Substitutions in a nanobody directed at phosphatidylethanolamine-binding protein

The site on this Pseudomonadota phosphatidylethanolamine-binding protein posed a problem of mixed chemistry. It consisted mostly of loops, in which aromatic rings that invite nonpolar packing lay among glycines and prolines whose only hydrogen-bonding groups belong to the backbone. All structures and binding effects here were model predictions, and experiments might show otherwise.

Target: MVHRDGEPTMTFRPALMAALLLAASPAEAFELHSPDFTEKSPIPTRNVFSGFGCTGGNQSPALSWSAPPAGTRSFAITIYDPDAPTGSGWWHWVVFNLPADTRGLPAGAGDGAKPKLPAGAVQSRTDYGTPGYGGPCPPQGDEPHRYVVTVHALKVDSLSLPPEPSAAMVGFNLNAASLGKASLTARYGR

Starting nanobody: QVQLVESGGGLVQPGGSLRLSCVDSRSDLSYNLLNWYRQAPGKERELVAALLRSFYARYADSVKGRFTISRDNAKNTVYLQMRDLKPEDTAVYYCNLQRPPTGEPDPWGQGTQVTVSS

This is the structural model for those sequences.
């Protein structure tokens, strides 16, 4: 009986560790769009204020947005003119408590008398002194003013604001609850 | 019946002064936008002055420094103080009150005639 004790020859081959570089897919950015308020064209007359020397249609712009931050519980929309000569700009539209499944607003949604907003949404007072959208009406002869449209993605289901909050109070509450925001800037002069 | 009544017009010499009044018979203080317009013969109606929220005033370039718009809430009256009047200021003057943001104006009243003549 012959015992064959062969020592196993272990050949260590260097394993080629191919490091798979997983390129992180770019996260889709939170984006805001409007067919009415565009970066490259003046705000149309249909969206311009009716009164105070302006003869526009005072219709709020159609808005849509995509890819809000995860955890968004509600949205707010603001339209703000930082160029108004008031020391505090001019707030043209403030709406909040838009449901988390909201992805846009139709043209005219911000009408003060007959809004087209989802249930639960609230419009607060603007610098025109009443709730609802009030369009651009910059002083005649100024350089075109900027009208910054912002959608705010909020981490709360709702905000509880008084019916006539200051712009500073609105901004503070939106910033405190913000998960992120998307903006576009349109211009108007006359 | 009549919601807005303009008064205070008349005949005045160049360089003179007038104060126009607009009384809101409804006594409705919800208005935030108060306007004075004028219409000269053969011309379109034009904005002369506007007052938003009782403190933010705008004026046509032709009247800046000469005209002042103001409001007396206790009397439900809007004023247009006109100084240094010129023949080109001759027109029928109308007041108009608006509730932004809808911007729908009230119907026009009868107006008040201002005639500046040497």
């Amino acid at each position: 009986m012959v015992h064959r004790d062969g020592e196993p020859t272990m050949t260590f081959r260097p394993a080629l560790m191919a490091a798979l570089l997983l390129a992180a897919s770019p996260a889709e950015a939170f984006e805001l769009h409007s067919p009415d308020f565009t970066e490259k064209s003046p705000i149309p007359t249909r969206n311009v204020f009716s009164g105070f020397g302006c003869t526009g249609g005072n219709q709020s712009p159609a808005l849509s947005w995509s890819a809000p931050p995860a955890g968004t519980r509600s949205f707010a929309i603001t339209i703000y003119d930082p160029d108004a000569p008031t020391g505090s700009g001019w707030w043209h539209w403030v709406v909040f408590n838009l449901p988390a499944d909201t992805r846009g607003l139709p043209a005219g949604a911000g009408d003060g008398a007959k809004p087209k907003l989802p249930a639960g949404a609230v419009q607060s007072r603007t610098d025109y002194g009443t709730p609802g959208y009030g369009g651009p009406c910059p002083p005649q002869g100024d350089e075109p003013h900027r009208y910054v449209v912002t959608v705010h993605a909020l981490k709360v289901d709702s905000l509880s604001l008084p019916p006539e909050p200051s712009a500073a109070m609105v901004g503070f509450n939106l910033n405190a609850a913000s998960l992120g925001k998307a903006s576009l800037t349109a211009r108007y002069g006359r | 019946q009549v919601q807005l009544v303009e008064s205070g017009g008349g005949l005045v010499q160049p360089g003179g002064s007038l104060r126009l009044s607009c009384v809101d018979s409804r006594s409705d203080l919800s208005y935030n936008l108060l306007n004075w317009y004028r219409q000269a013969p053969g011309k379109e109606r034009e904005l002369v002055a506007a007052l938003l929220r009782s403190f933010y005033a705008r004026y046509a370039d032709s009247v800046k420094g000469r005209f002042t718009i103001s409001r007396d809430n206790a009397k439900n009256t809007v004023y247009l103080q006109m100084r240094d009047l010129k023949p080109e200021d001759t027109a029928v003057y109308y007041c108009n009150l608006q509730r932004p943001p809808t911007g729908e104006p009230d119907p026009w009243g009868q107006g008040t005639q201002v005639t500046v003549s040497s």

Residues were numbered sequentially along each chain, without an antibody numbering scheme. All substitutions were in the binder, and each mutant was built on and compared with the baseline, the best design up to that point.

1. With A50->I/L52->E/Y56->I/G103->K, predicted binding came out far weaker than for the baseline. Binder A50, L52 and Y56, all in CDR2, had packed against target F52, with L52 also reaching target W90 and Y128. The mutant could not be placed reliably. A carboxylate among these rings was a plausible liability, although the substitutions were not separated.

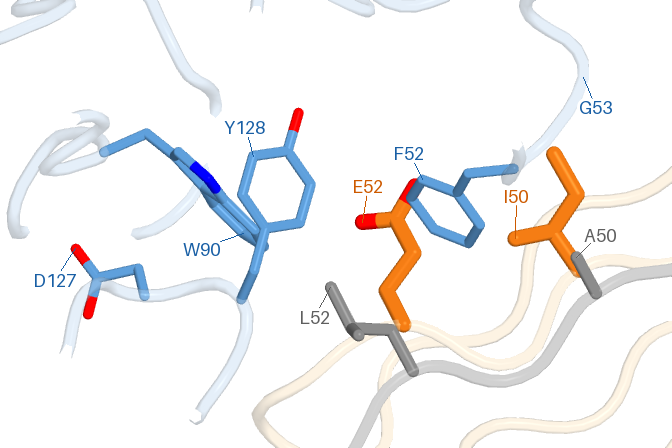
L52->E and A50->I overlaid on the baseline pose near target F52, W90 and Y128, with old side chains gray, new ones orange and target residues blue. Dashes in these pictures mark polar contacts in a single prediction; the text counts only contacts that most of the models share.

2. Should the binder carry L33->E/P101->R/G103->D, its affinity was predicted to fall sharply. Binder L33 in CDR1 had rested on target F49, G51 and F52, while P101 in CDR3 packed on target P131, G132 and Y133. No dependable complex emerged, perhaps because charges replaced these nonpolar contacts.

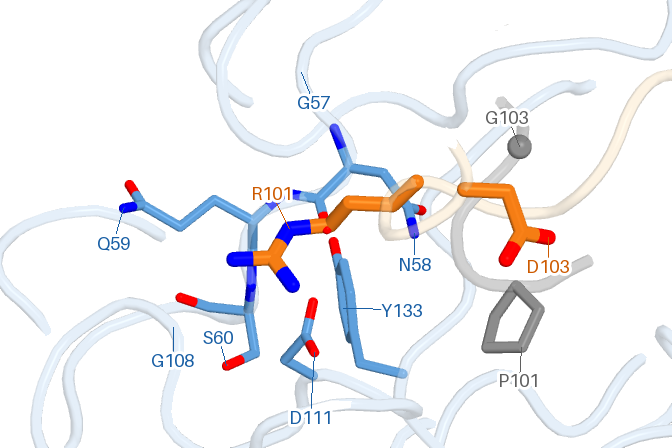
P101->R and G103->D overlaid on the baseline pose near target N58, D111 and Y133.

3. Our model estimated that R99->N greatly diminished binding. The resulting pose was uncertain, yet binder R99 had made no steady target contact, so the contacts did not explain the loss. The arginine may have supported the shape of CDR3.

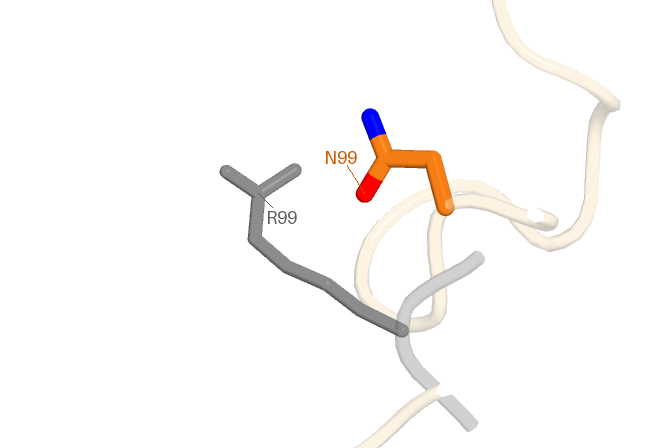
R99->N overlaid on the baseline pose, with no target residue close enough to draw.

4. Binding was evaluated for A50->V/Y56->V/P101->A/G103->S, which hurt it severely in the prediction. No convincing pose was found. The valines changed the shapes presented to target F52, and alanine removed the packing ring of binder P101, suggesting that nonpolar character alone was insufficient.

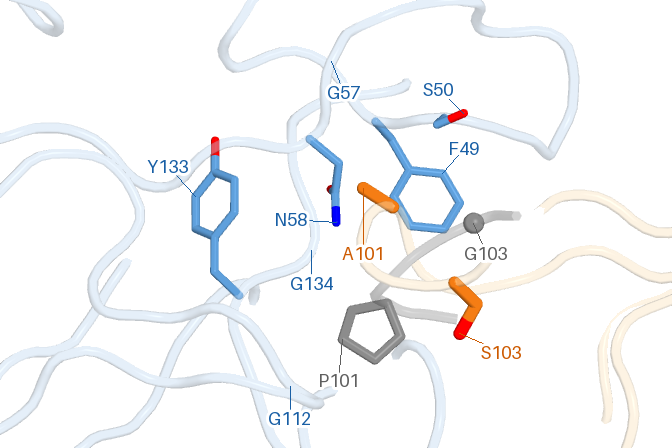
P101->A and G103->S overlaid on the baseline pose near target N58, G112 and Y133.

5. The L52->F/Y56->M/R58->L/G103->D mutant was predicted to bind far worse. Binder R58 in CDR2 had hydrogen-bonded to the backbone of target F52 and C137, despite lying near the like charge of target R190. Leucine could not supply those bonds, which may have contributed to the lack of a settled pose.

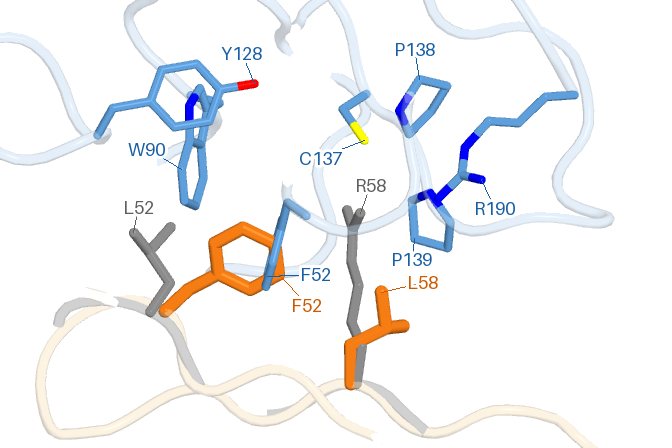
R58->L and L52->F overlaid on the baseline pose near target F52, W90, C137 and R190.

6. If L33->I/L34->S/S54->T/P100->I was introduced, the binder was expected to bind better. Binder I33 kept target F49 and F52 but lost G51. Like the proline before it, binder I100 packed on target F49 and Y128 and bonded through its backbone to target T130. Binder P101 gained packing on target G112, while S34 and T54 made no steady contact. The branched side chains may have fitted the rings better, but none was tested alone. This mutant became the baseline.

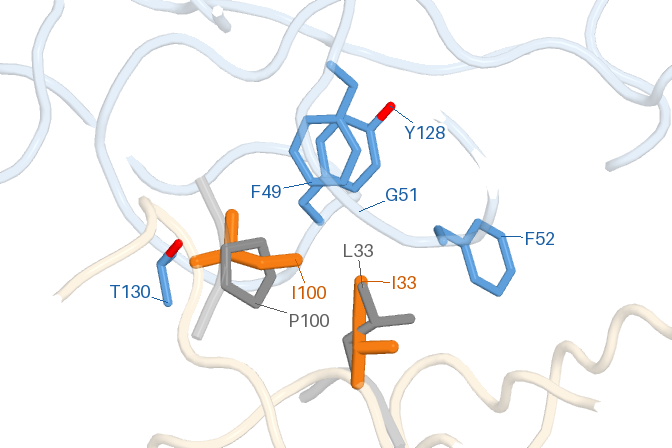
P100->I and L33->I beside target F49, G51, F52, Y128 and T130.

7. With Y56->L/R58->T/I100->L/P101->S, computed binding came out weaker. The pose shifted, and binder position 56, previously against target F52 and W90, kept only W90. Binder T58 merely grazed target F52, without the arginine's hydrogen bonds. Binder L100 retained its aromatic partners, but S101 made only glancing contacts. New bonds from binder L100 to target G112 and from binder T102 to target D111 apparently failed to compensate.

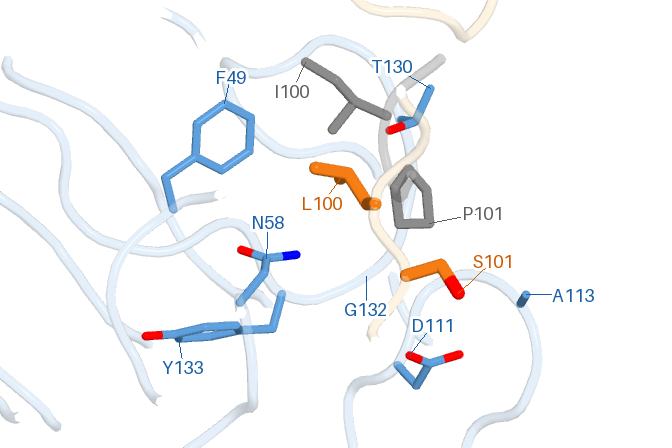
I100->L and P101->S near target F49, N58, D111 and T130.

8. Should the binder carry S30->N/P105->L/D106->A, its affinity was predicted to hold about steady. None of these positions in CDR1 and CDR3 touched the target consistently, before or after. The baseline was kept.

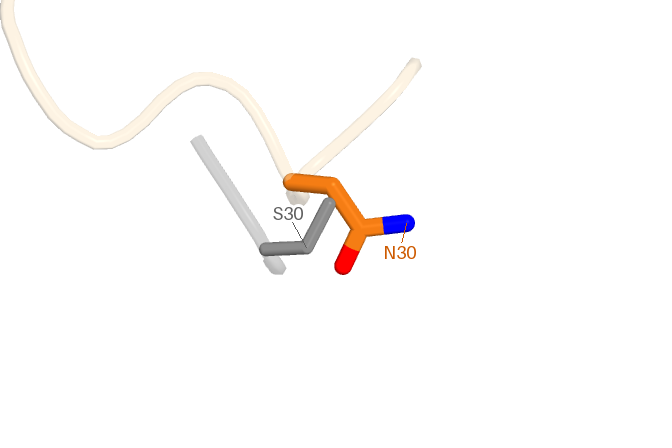
S30->N, with no target residue close enough to draw.

9. Our model estimated that L52->P weakened binding drastically. This single substitution removed the leucine lying against target F52, W90 and Y128, and no trustworthy pose remained. Proline probably both shortened the nonpolar reach and constrained the CDR2 backbone.

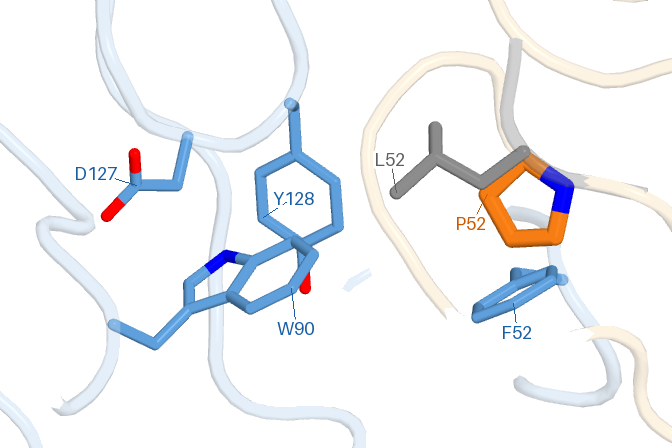
L52->P overlaid on the baseline pose near target F52, W90 and Y128.

10. Binding was evaluated for Y56->Q/P101->D/T102->I, which the model found strongly detrimental. Binder Q56 kept target W90 but lost F52, D101 packed on target A113 instead of G112, and I102 had no steady partner. Hydrogen bonds appeared from binder N32 to target T130 and from binder I100 to target N58, but seemingly did not offset the loss of the tyrosine and proline rings.

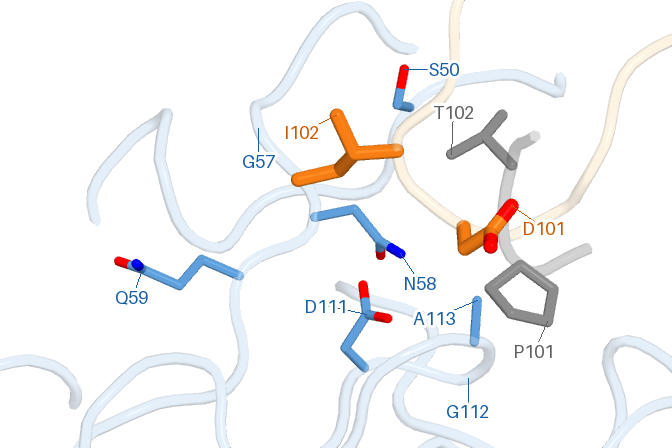
P101->D and T102->I near target N58, D111, G112 and A113.

11. The I33->V/Y56->K/R58->Q mutant was predicted to bind much worse. All of the replaced side chains had packed on target F52, and the mutant's placement was unreliable. Shortening binder positions 33 and 58 while exchanging a ring for a charge at 56 may have left that phenylalanine poorly covered.

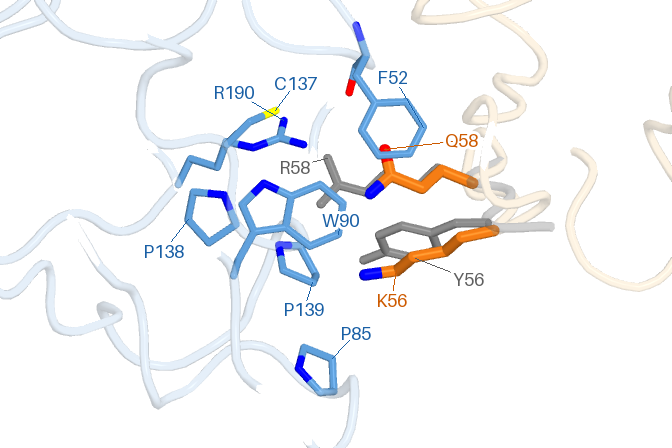
R58->Q and Y56->K overlaid on the baseline pose near target F52, W90, C137 and R190.

12. If N32->P/L52->F/R58->K/P101->V was introduced, the binder was expected to bind far worse. No credible complex formed. Binder N32 had only brushed the target around T130, whereas the others had made firmer contacts. Lysine preserved the charge at binder position 58 but lacked arginine's broad hydrogen-bonding group, one of several possible causes.

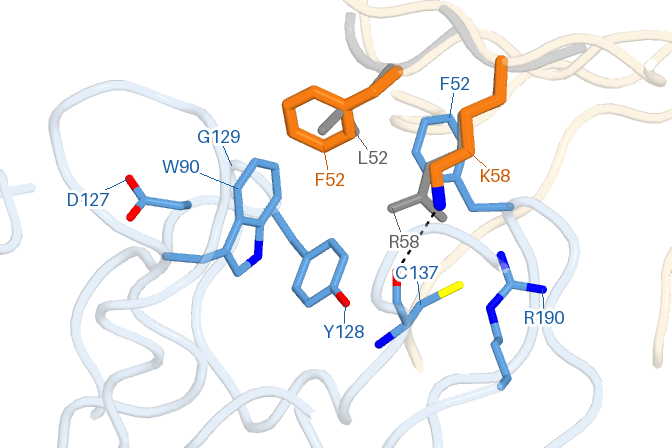
R58->K and L52->F near target F52, W90, Y128 and C137.

13. With F55->G/R99->N/I100->P, modelled binding came out far weaker. The pose was again undetermined. Binder F55 had no steady contact, and proline at 100, facing target F49 and Y128, had been tolerated in the starting design. R99->N was the likeliest cause, having been damaging alone.

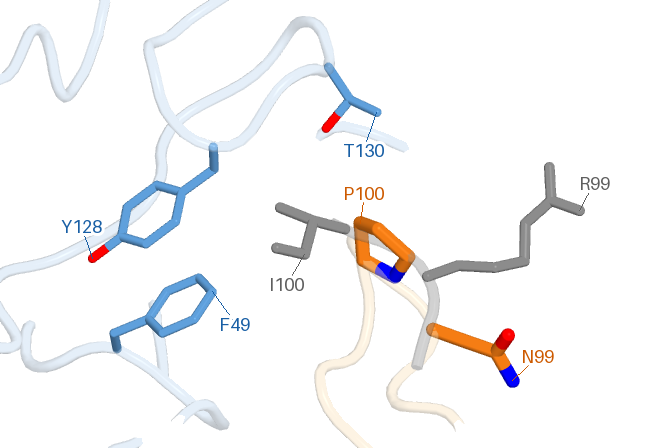
I100->P and R99->N overlaid on the baseline pose near target F49, Y128 and T130.

14. Should the binder carry L52->Y/Y56->M/R58->D, its affinity was predicted to drop steeply. The model could not position this mutant with confidence. Aspartate might have complemented target R190, but could not donate the hydrogen bonds that binder R58 had made to the target backbone. Tyrosine may also have crowded the space that binder L52 had filled.

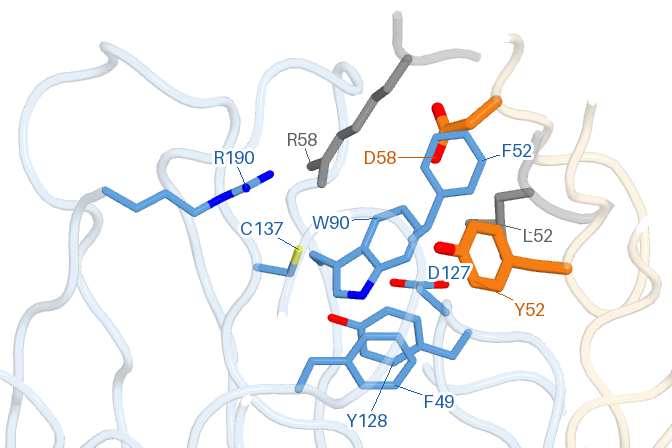
L52->Y and R58->D near target F52, W90, C137 and R190.

15. Our model estimated that S30->N/F55->G/D106->A boosted binding. None of these residues contacted the target steadily, but the pose moved. Binder N35 and Y37 bonded to the backbone of target F52 and G53, respectively, and binder N32 packed on target T130. Binder I100 left target F49 and Y128, and P101 left target G112. Since the other substitutions had appeared in the neutral mutant 8, F55->G was the likely contributor, perhaps by letting CDR2 relax. This mutant became the baseline.

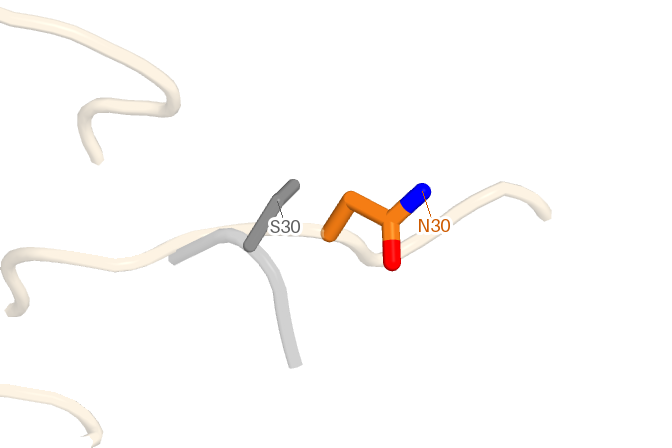
S30->N, with no target residue near enough to be shown.

16. Binding was evaluated for P105->L, which helped it in the prediction. Neither residue held a target contact, so the effect was presumably indirect, through CDR3 conformation. The pose shifted again: binder I33 regained target G51, I100 regained target F49, and the P101 backbone bonded to target N58, while the bonds from binder N35 and Y37 disappeared. This mutant, which differed from mutant 8 only by F55->G, became the baseline.

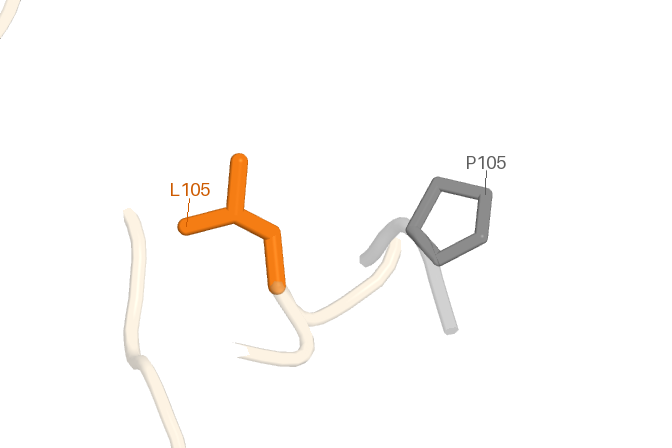
P105->L with the previous binder overlaid on the new pose and no target residue close enough to draw.

17. The N32->K/L52->W/R53->L/I100->T mutant was predicted to bind far worse. It had no well-defined pose. Binder N32 and R53 had made little or no contact. Tryptophan was possibly too bulky between target F52, W90 and Y128, and threonine offered less nonpolar surface to target F49 than binder I100 had.

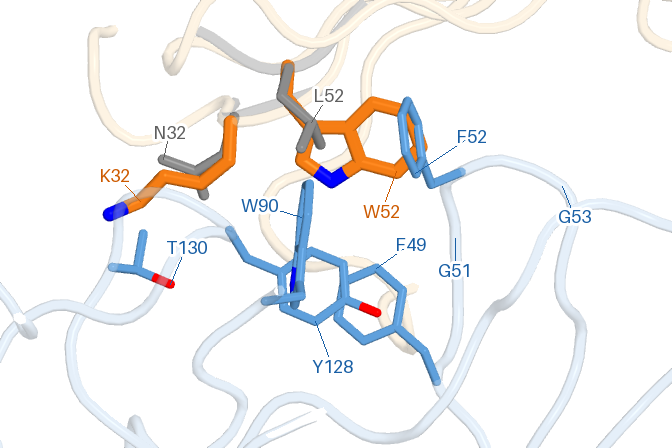
L52->W and N32->K overlaid on the baseline pose near target F52, W90, Y128 and T130.

Mutant 16 was the best design overall, with a confidently modelled interface and predicted binding far stronger than at the start. It carried S30->N/L33->I/L34->S/S54->T/F55->G/P100->I/P105->L/D106->A.

Final nanobody: QVQLVESGGGLVQPGGSLRLSCVDSRSDLNYNISNWYRQAPGKERELVAALLRTGYARYADSVKGRFTISRDNAKNTVYLQMRDLKPEDTAVYYCNLQRIPTGELAPWGQGTQVTVSS

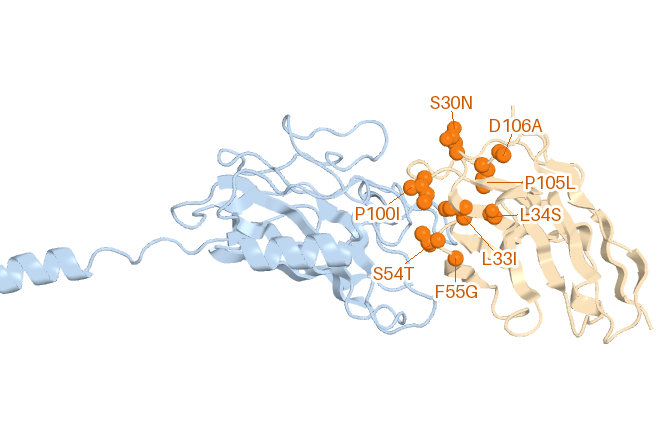
The final complex, with the target pale blue, the binder pale orange and side chains that differ from the start shown as orange spheres.

The predictions favored close nonpolar packing on target F49, F52, W90 and Y128, supported by hydrogen bonds to the target backbone. In the binder, this meant aliphatic residues at 33 and 100 against target F49, a small alanine at 50 against target F52, leucine at 52 among the rings, and tyrosine at 56 on target W90. Arginine was preferred at 58 for its bonds to target F52 and C137, despite nearby target R190, as was proline at 101, whose backbone bonded to target N58. Most of these preferences were inferred from combined substitutions.

Away from the contacts, the predictions favored keeping binder R99 and pairing glycine at 55 with leucine at 105. They argued against proline or aromatic residues at binder position 52, new charges at the packing positions, and any of the tested replacements for binder Y56, R58 or P101.